At the centre of the site studied here, a glutamate sits close to a lysine, so that two opposite charges lie within reach of one binder loop amid mostly greasy surface. The target is a fibroblast growth factor from Actiniaria, the sea anemones; proteins of this family typically signal by binding receptors on the cell surface. The binder was a nanobody, a single antibody domain that makes contact mainly through three loops, CDR1 to CDR3. Both chains were numbered sequentially from their first residue.

Target sequence: MISLPTSVDLFGKMASITPNPSRRTILICSNGFYLRVNDDAIDGVTDIQDENIVLEMHSVAIGEIVLFGEKSMKYIAMDNDGNLITTSSLVHTCVFKEKHLTTGYNTYESKANAGWYLGLTIKGTPKRGPKTSPGQNAVSFLTGDAP

Starting binder sequence: QVQLVESGGGLVQAGGSLRLSCAASGRISRSLYMGWFRQAQGKEREFVATISWSSGTTYYTNSVKGRFTISRDDATNTVYLQMNSLKPEDTAIYYCAAFNYLDYEGRLILMPPQYWGQGTQVTVSS

A model of the two together, with the target as the first chain:
């Protein structure tokens, strides 16, 4: 266990440093694709042995998470235009709101872009946020244990 | 990719000094903290000191305050730990580490360190 520092005066603000729980997982889109995080792109693949489908899901608040590609060492973010991008920097656009549906699937709504969701098209390409809505198969994911 | 390489460890008598260096290769995000952890035989790895890459703000564990100083050289992507007034209790393997963090709703959230060096042994004899 690594003890994390606590601080009072980070940029003149009271700061609390909290250990962040994490989970190794894969995300399985209802479209049949595993979510893949490459160095420069996000897409979907059908090969469960692809090393870039292994993600670390880190909680940053109740019901809010970030997704980190374990091999690529990249976070998923959604930019202001609704494009899914990779980034090595952990920024607020990396935060998604996780909702558990009664169907057993989860959705991941961009915290920075309300109403836009993490999604894959039926071709396994990243779906642009403005084209997403709750209820679509494209934005519905199961979580699985990473191999 | 970021690789961290430590140097400067060794054997020193109590009361002596050592300076550890950690050179980072690859691109360093401005959101990272860099710092030092140590692990004594049979104990858990513990935080020692960290410095914010963007602000230069430093933090220290209580047992080293006033004796250890962390600093950085932006030109060489190198972080230093100056260790003075060393005690036998400081004997450990010292690891350089780098963290992502998120300033989120008035809180600083540190991720577990994503990058670690291989460690350098510091031994302080009585």

The glutamate is E64 and the lysine K111. In the starting model, the binder's Y104 hydrogen-bonded to both and packed on the target's V60 and V95, while its neighbour E105 formed a salt bridge with K111, despite lying close to the like-charged E64. Elsewhere in CDR3, N100 packed on the target's Y75 and L90, L102 on L90 and V91, I109 on V60, M111 on H58 and L90, and Q114 on F68 and M73. All structures and outcomes here are computed: they express how good an interface is predicted to look, and no experiment stands behind them.

## Round 1: S55A, Y104N and I109R

The first round combined three mutations, S55A in CDR2 with Y104N and I109R in CDR3, and the modelled interface deteriorated. The starting design remained the parent. S55 had made no steady contact, but Y104 had bonded to the target's E64 and K111 and packed on V60 and V95, and I109 had also packed on V60. The variant could not be placed reliably on the target, so its new contacts are unknown. Both CDR3 mutations replaced largely nonpolar surface near V60 with polar or charged groups, which may have contributed, but the round cannot divide the blame.

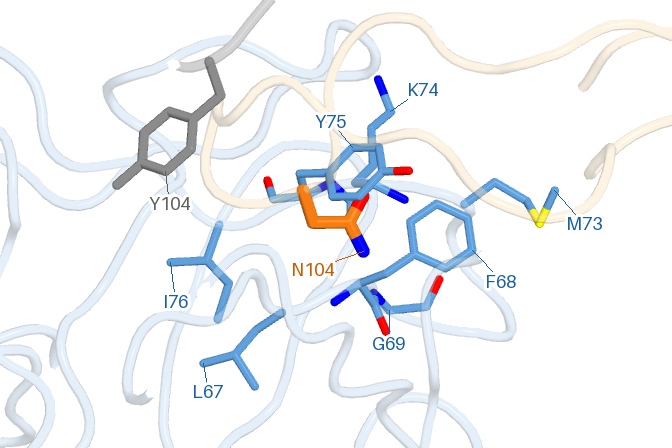
Y104N (new side chain orange, old one gray) laid onto the starting pose, with target residues including F68, M73 and Y75 in blue. Dashes in these pictures mark polar contacts in a single prediction; a bond that most other predictions lack is treated as absent in the text.

## Round 2: S55I, L110F and P113W

S55I, L110F and P113W were introduced together, and predicted affinity fell. The parent was unchanged. None of the three original residues had held a steady contact with the target, and the variant again had no dependable pose, so the contacts do not explain the result. All three mutations added bulk, and crowding is one possible reason.

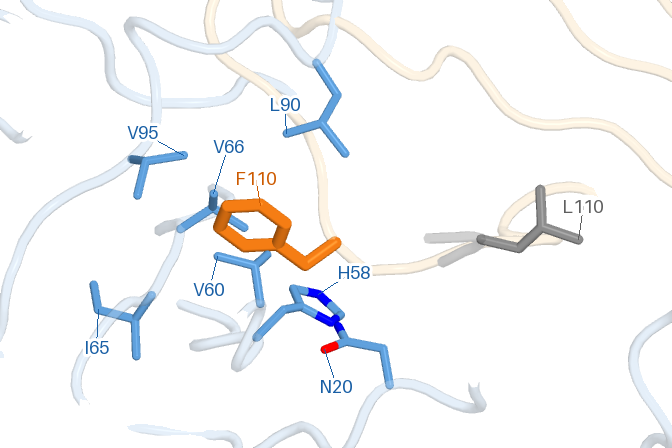
L110F laid onto the parent's pose, with target residues including H58, V60, V66 and L90.

## Round 3: Y101V

A single CDR3 mutation, Y101V, was predicted to boost binding by a large margin, and the variant became the new parent. Y101 had only grazed the target's L90, and V101 did no more than that. The binder's pose shifted, however. Since the direct contact hardly changed, it cannot account for the gain; perhaps the smaller side chain let the loop settle differently.

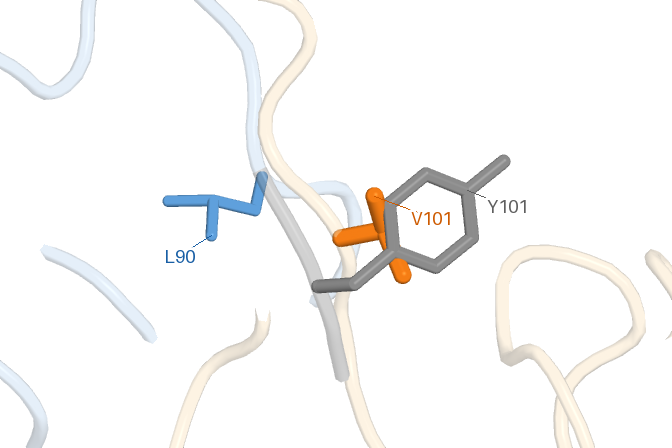
Y101V beside the target's L90.

## Round 4: Y104N and L110D

Y104N returned, this time with L110D, and predicted affinity was far lower than the parent's. V101 was kept and both new mutations were dropped. In the parent, Y104 packed on the target's V60 and V95 and hydrogen-bonded to E64 and K111, while L110 lightly touched M14. No trustworthy pose emerged for the variant. Asparagine lacks the aromatic ring that had covered the two valines, a plausible part of the loss, although L110D also brought a negative charge near M14.

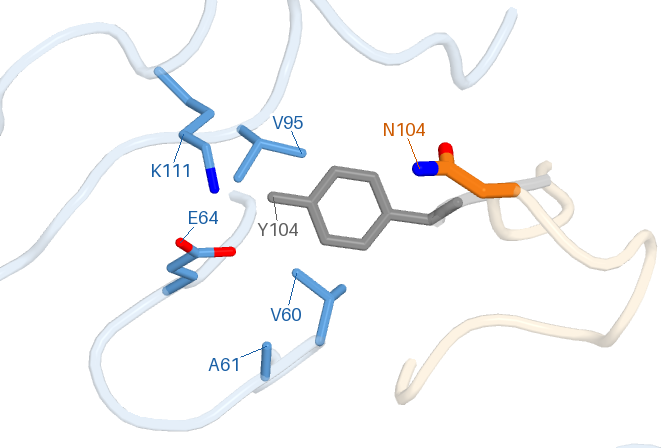
Y104N laid onto the parent's pose, with the target's V60, E64, V95 and K111 among the residues drawn.

## Round 5: L108P and Y115Q

With L108P and Y115Q, both in CDR3, the modelled interface deteriorated sharply, and the parent stood. L108 had made only slight contact with the target's F11 and M14, whereas Y115 had packed on M73. The model could not settle on a position for the variant. Glutamine put a polar chain where an aromatic ring had been, which may have hurt, but the proline's share cannot be separated from it.

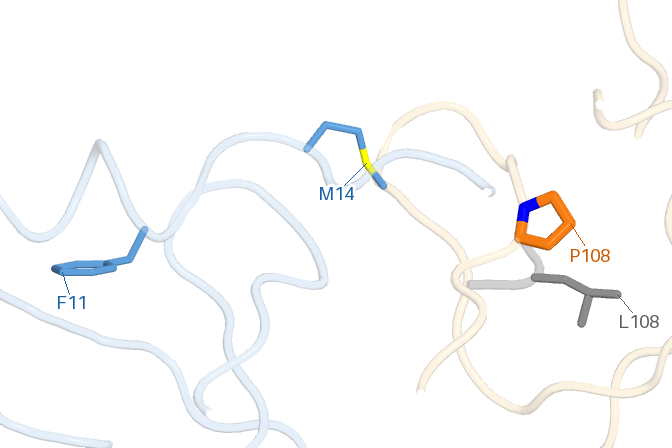
L108P near the target's F11 and M14.

## Round 6: T58N and E105Y

T58N in CDR2 and E105Y in CDR3 were together predicted to diminish binding severely. Neither was carried forward. T58 had no steady contact, but E105 had formed a salt bridge with the target's K111 while enduring the nearby negative charge of E64. The variant's placement was too uncertain to read. Tyrosine is neutral and cannot replace that salt bridge, which probably mattered, though T58N was never tested apart from it.

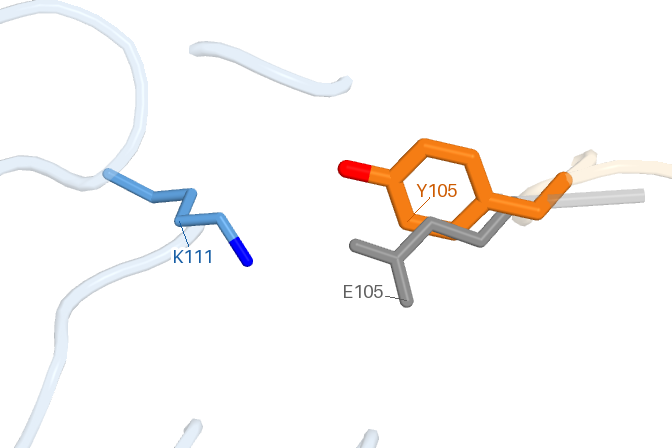
E105Y laid onto the parent's pose, beside the target's K111.

## Round 7: S31L and Y59S

S31L in CDR1 and Y59S in CDR2 left predicted affinity much lower, so the parent was retained. S31 had packed on the target's S89, and L31 only brushed it; S59 still packed on F11, as Y59 had. The pose also shifted. N100 gained a hydrogen bond to the target's Y75, and M111 gained packing on V60 and V66, but N100 lost L90, L102 lost V91 and Q114 lost M73. The new contacts apparently did not make up for this lost packing, and the two mutations cannot be told apart.

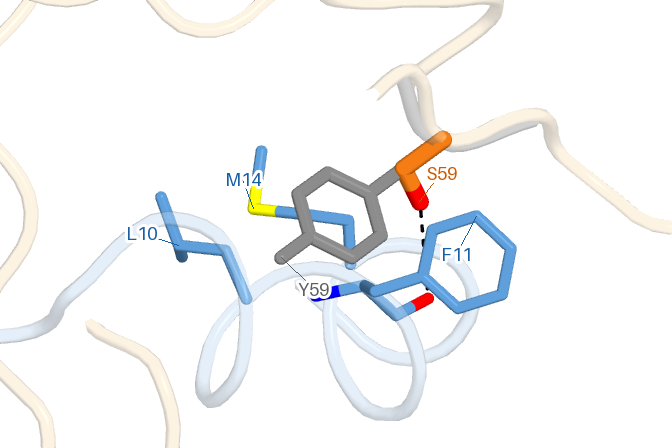
Y59S, with the old binder laid onto the new pose, near the target's L10, F11 and M14.

## Round 8: S31V

Tested alone, S31V also weakened the predicted interface, and S31 stayed in the parent. The contact between S31 and the target's S89 disappeared, with V31 touching nothing steadily. The pose moved, and L108 picked up packing on the target's P5. Valine is bulkier and less polar than serine, which may suit it poorly to a place beside S89.

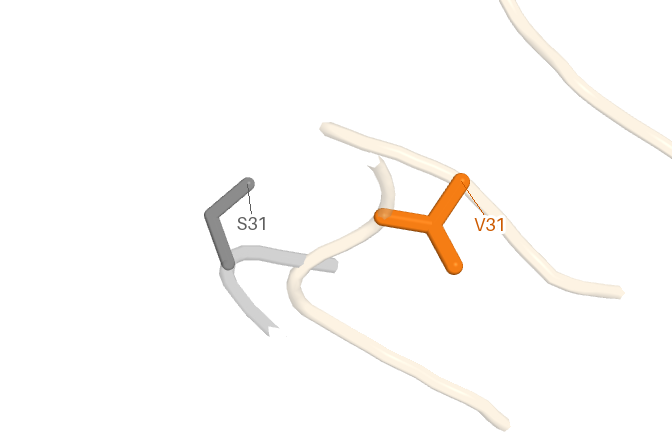
S31V, with the old binder laid onto the new pose and no target residue close enough to be drawn.

## Round 9: P113F

P113F, a lone CDR3 mutation, was predicted to diminish binding greatly, and the parent kept its proline. P113 had made no steady contact with the target, and no reliable pose was found for F113. Contacts therefore offer no explanation, although the larger aromatic side chain may have disturbed the loop.

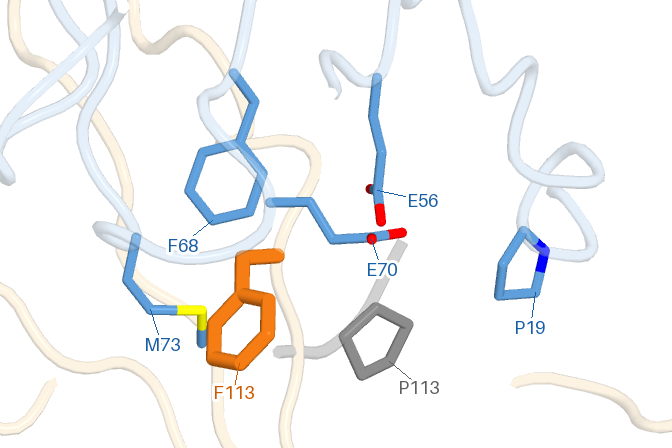
P113F laid onto the parent's pose, with target residues including E56, F68 and M73.

## Round 10: I109W

I109W was the only mutation in this round, and predicted affinity fell steeply. The parent therefore kept I109, which packed on the target's V60. The tryptophan variant had no well-defined pose. Tryptophan is nonpolar enough to face a valine, so its much greater size is the likelier difficulty.

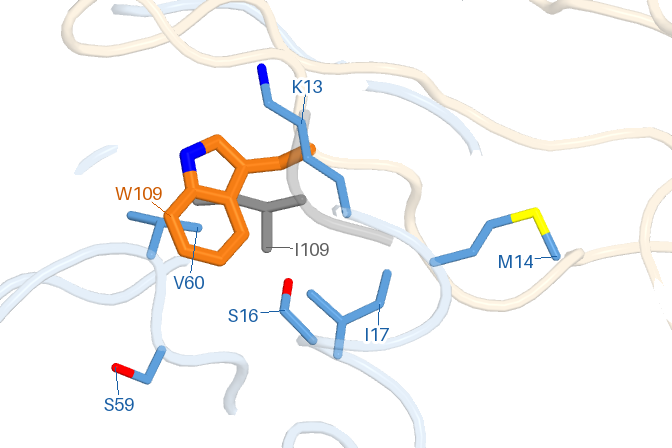
I109W, with target residues including M14, S16, I17 and V60.

## Round 11: I109P

At the same position, I109P again made the modelled interface much worse, and I109 was retained. Its packing on the target's V60 could not be traced in the variant, whose pose was unresolved. Proline is nonpolar but smaller than isoleucine, and may have filled the space less well.

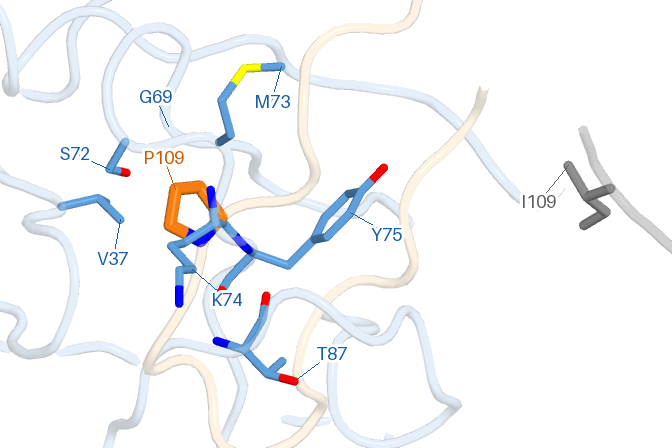
I109P laid onto the parent's pose, with target residues including M73, K74 and Y75.

## Round 12: N100H, L110I and Y115F

Three CDR3 mutations, N100H, L110I and Y115F, together improved the modelled interface, and all three entered the new parent. H100 kept the packing of N100 on the target's Y75 and L90. L110's slight touch on M14 was lost, as was Y115's packing on M73. The pose shifted, and the binder's Y60 gained packing on the target's F11. An aromatic histidine may suit the ring of Y75, but no single mutation can be credited.

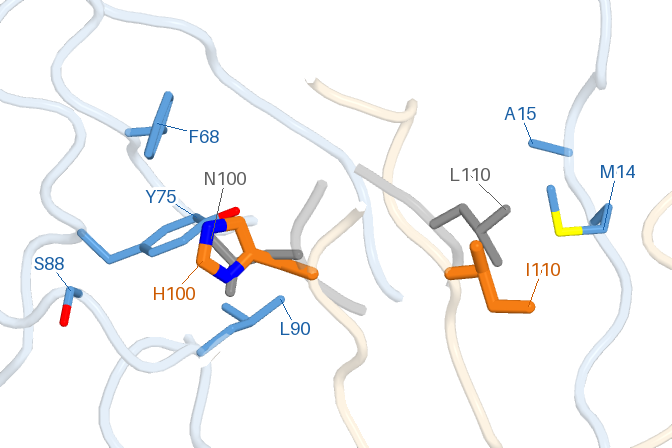
N100H and L110I, with the target's M14, Y75, S88 and L90 among the residues drawn.

## Round 13: L108I and Q114R

L108I and Q114R were made together, and predicted affinity rose again, making this variant the parent. L108 had barely met the target's L10 and K13. I108 packed on L10, K13 and A15, and its backbone hydrogen-bonded with the backbones of M14 and S16. Q114 had packed on M73; R114 packed on F68 and M73 and formed a salt bridge with E56. M111 also gained packing on T18. The pairing of opposite charges at E56 is a reasonable source of some of the gain, though the round does not isolate it.

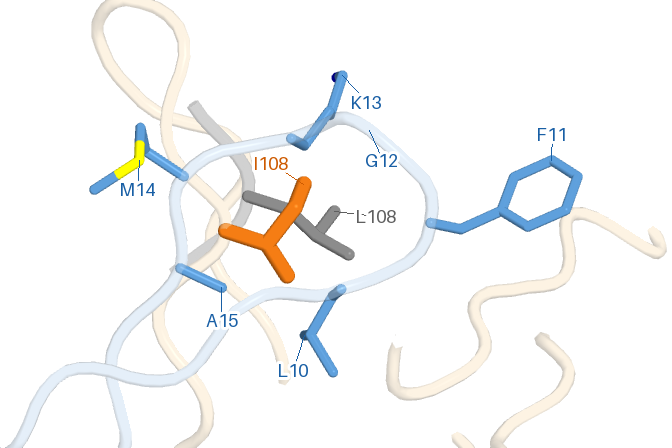
L108I near the target's L10, K13, M14 and A15.

## Round 14: I108G

I108G was predicted to diminish binding, and the parent kept I108. The side-chain packing on the target's L10, K13 and A15 vanished, and the backbone bonds to M14 and S16 gave way to one with L10. As the pose shifted, D103 lost its salt bridge with K13, and I110 lost a backbone bond to S16 and its packing on I17. Glycine has no side chain to cover this surface, which probably explains part of the decline.

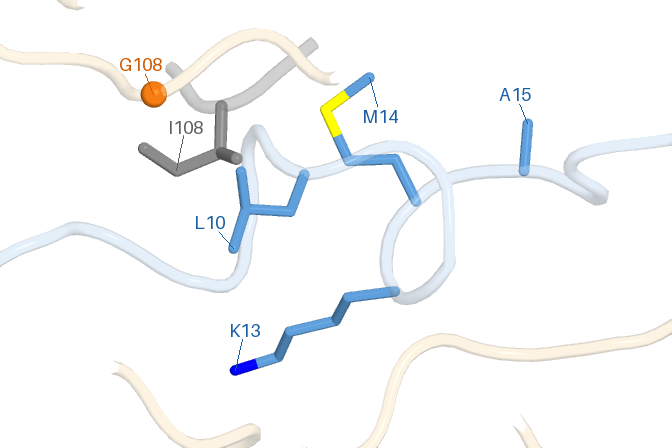
I108G near the target's L10, K13, M14 and A15.

## Round 15: V101I and I109Q

The pair V101I and I109Q gave a lower predicted affinity, and neither was kept. I101 grazed the target's L90 just as V101 had. Q109 still packed on V60 and added packing on S16 and hydrogen bonds to S16 and T18. In the framework, F37 gained packing on the target's L4, and R45 on I2 and L4. Against these gains, Y104 lost its bond to K111, and P112 its packing on P21. Those losses may have outweighed the new polar contacts, but the two mutations remain entangled.

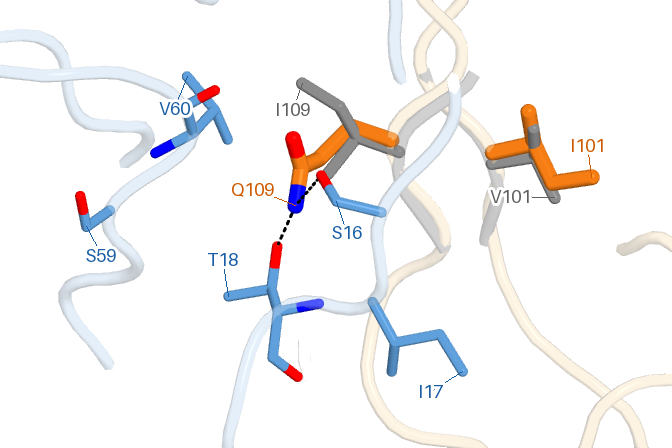
I109Q and V101I, with the target's S16, T18 and V60 among the residues drawn.

## Round 16: Y104V, M111S and R114G

Y104V, M111S and R114G together made the modelled interface far worse, and the parent was untouched. Y104 had packed on the target's V60, H92 and V95 and bonded to E64 and K111; M111 had packed on T18, H58 and L90; R114 had paired with E56 and packed on F68 and M73. No credible pose remained. Every replacement was smaller, so lost contact surface is a likely cause, with no way to rank the three.

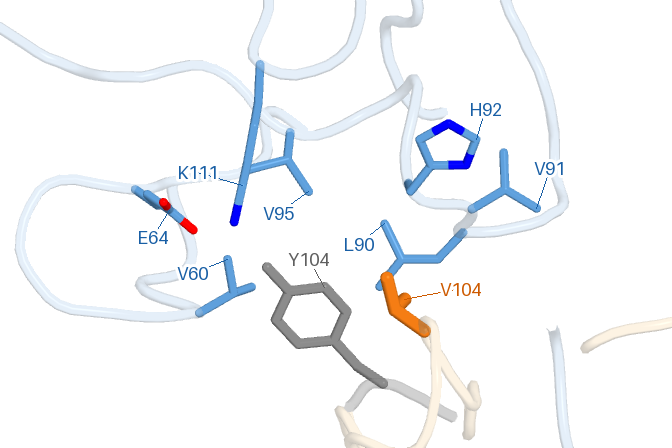
Y104V, with the target's V60, E64, H92, V95 and K111 among the residues drawn.

## Round 17: M111Q

M111Q, made alone, lowered predicted affinity, and M111 was retained. Q111 still packed on the target's L90 and gained a hydrogen bond to H58, but lost the packing on T18 and H58. The more polar glutamine probably suited this largely nonpolar contact less well, and the new bond did not compensate.

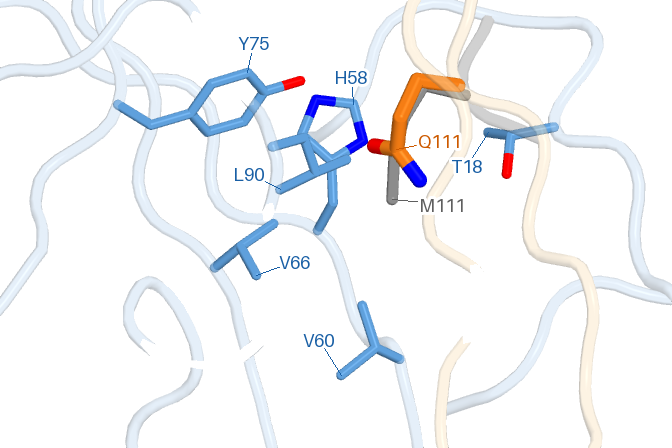
M111Q, with the target's T18, H58 and L90 among the residues drawn.

## The final design

The best design overall was the parent set in round 13, carrying N100H, Y101V, L108I, L110I, Q114R and Y115F. Its predicted affinity was far higher than that of the starting design, though the model was only moderately confident in the interface.

Final binder sequence: QVQLVESGGGLVQAGGSLRLSCAASGRISRSLYMGWFRQAQGKEREFVATISWSSGTTYYTNSVKGRFTISRDDATNTVYLQMNSLKPEDTAIYYCAAFHVLDYEGRIIIMPPRFWGQGTQVTVSS

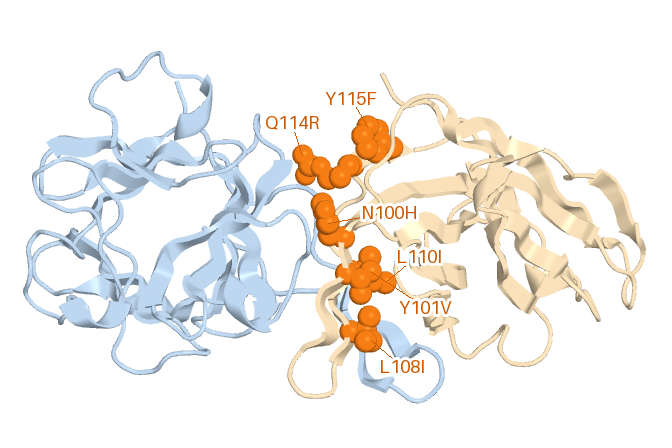
The whole final complex, with the target pale blue, the binder pale orange and the side chains that differ from the start shown as orange spheres.

## What this target wants from a binder

The predictions favor a CDR3 that covers the greasy surface and answers the charges around it. At 104 they favor tyrosine, which packs on V60, H92 and V95 while bonding to E64 and K111; asparagine and valine both accompanied losses, though never alone. Acidic E105 suits K111, with the caveat that its replacement was tested alongside T58N.

Position 109 favors isoleucine against V60. Tryptophan and proline each failed in the predictions by themselves, and arginine and glutamine did so in company. M111 should stay nonpolar: glutamine alone was worse. At 108, isoleucine was clearly favored over glycine, while its advantage over leucine rests on a paired change. Arginine at 114 is promising because it can meet E56, but it too was never isolated.

Away from the main contacts, small V101 was strongly favored over tyrosine, S31 over valine, and P113 over phenylalanine. H100, I110 and F115 arrived together, so their separate worth remains open. The predictions advise against trading nonpolar packing for a new polar bond, placing bulk at 109 or 113, or giving up the side chains that answer E64, K111 and E56.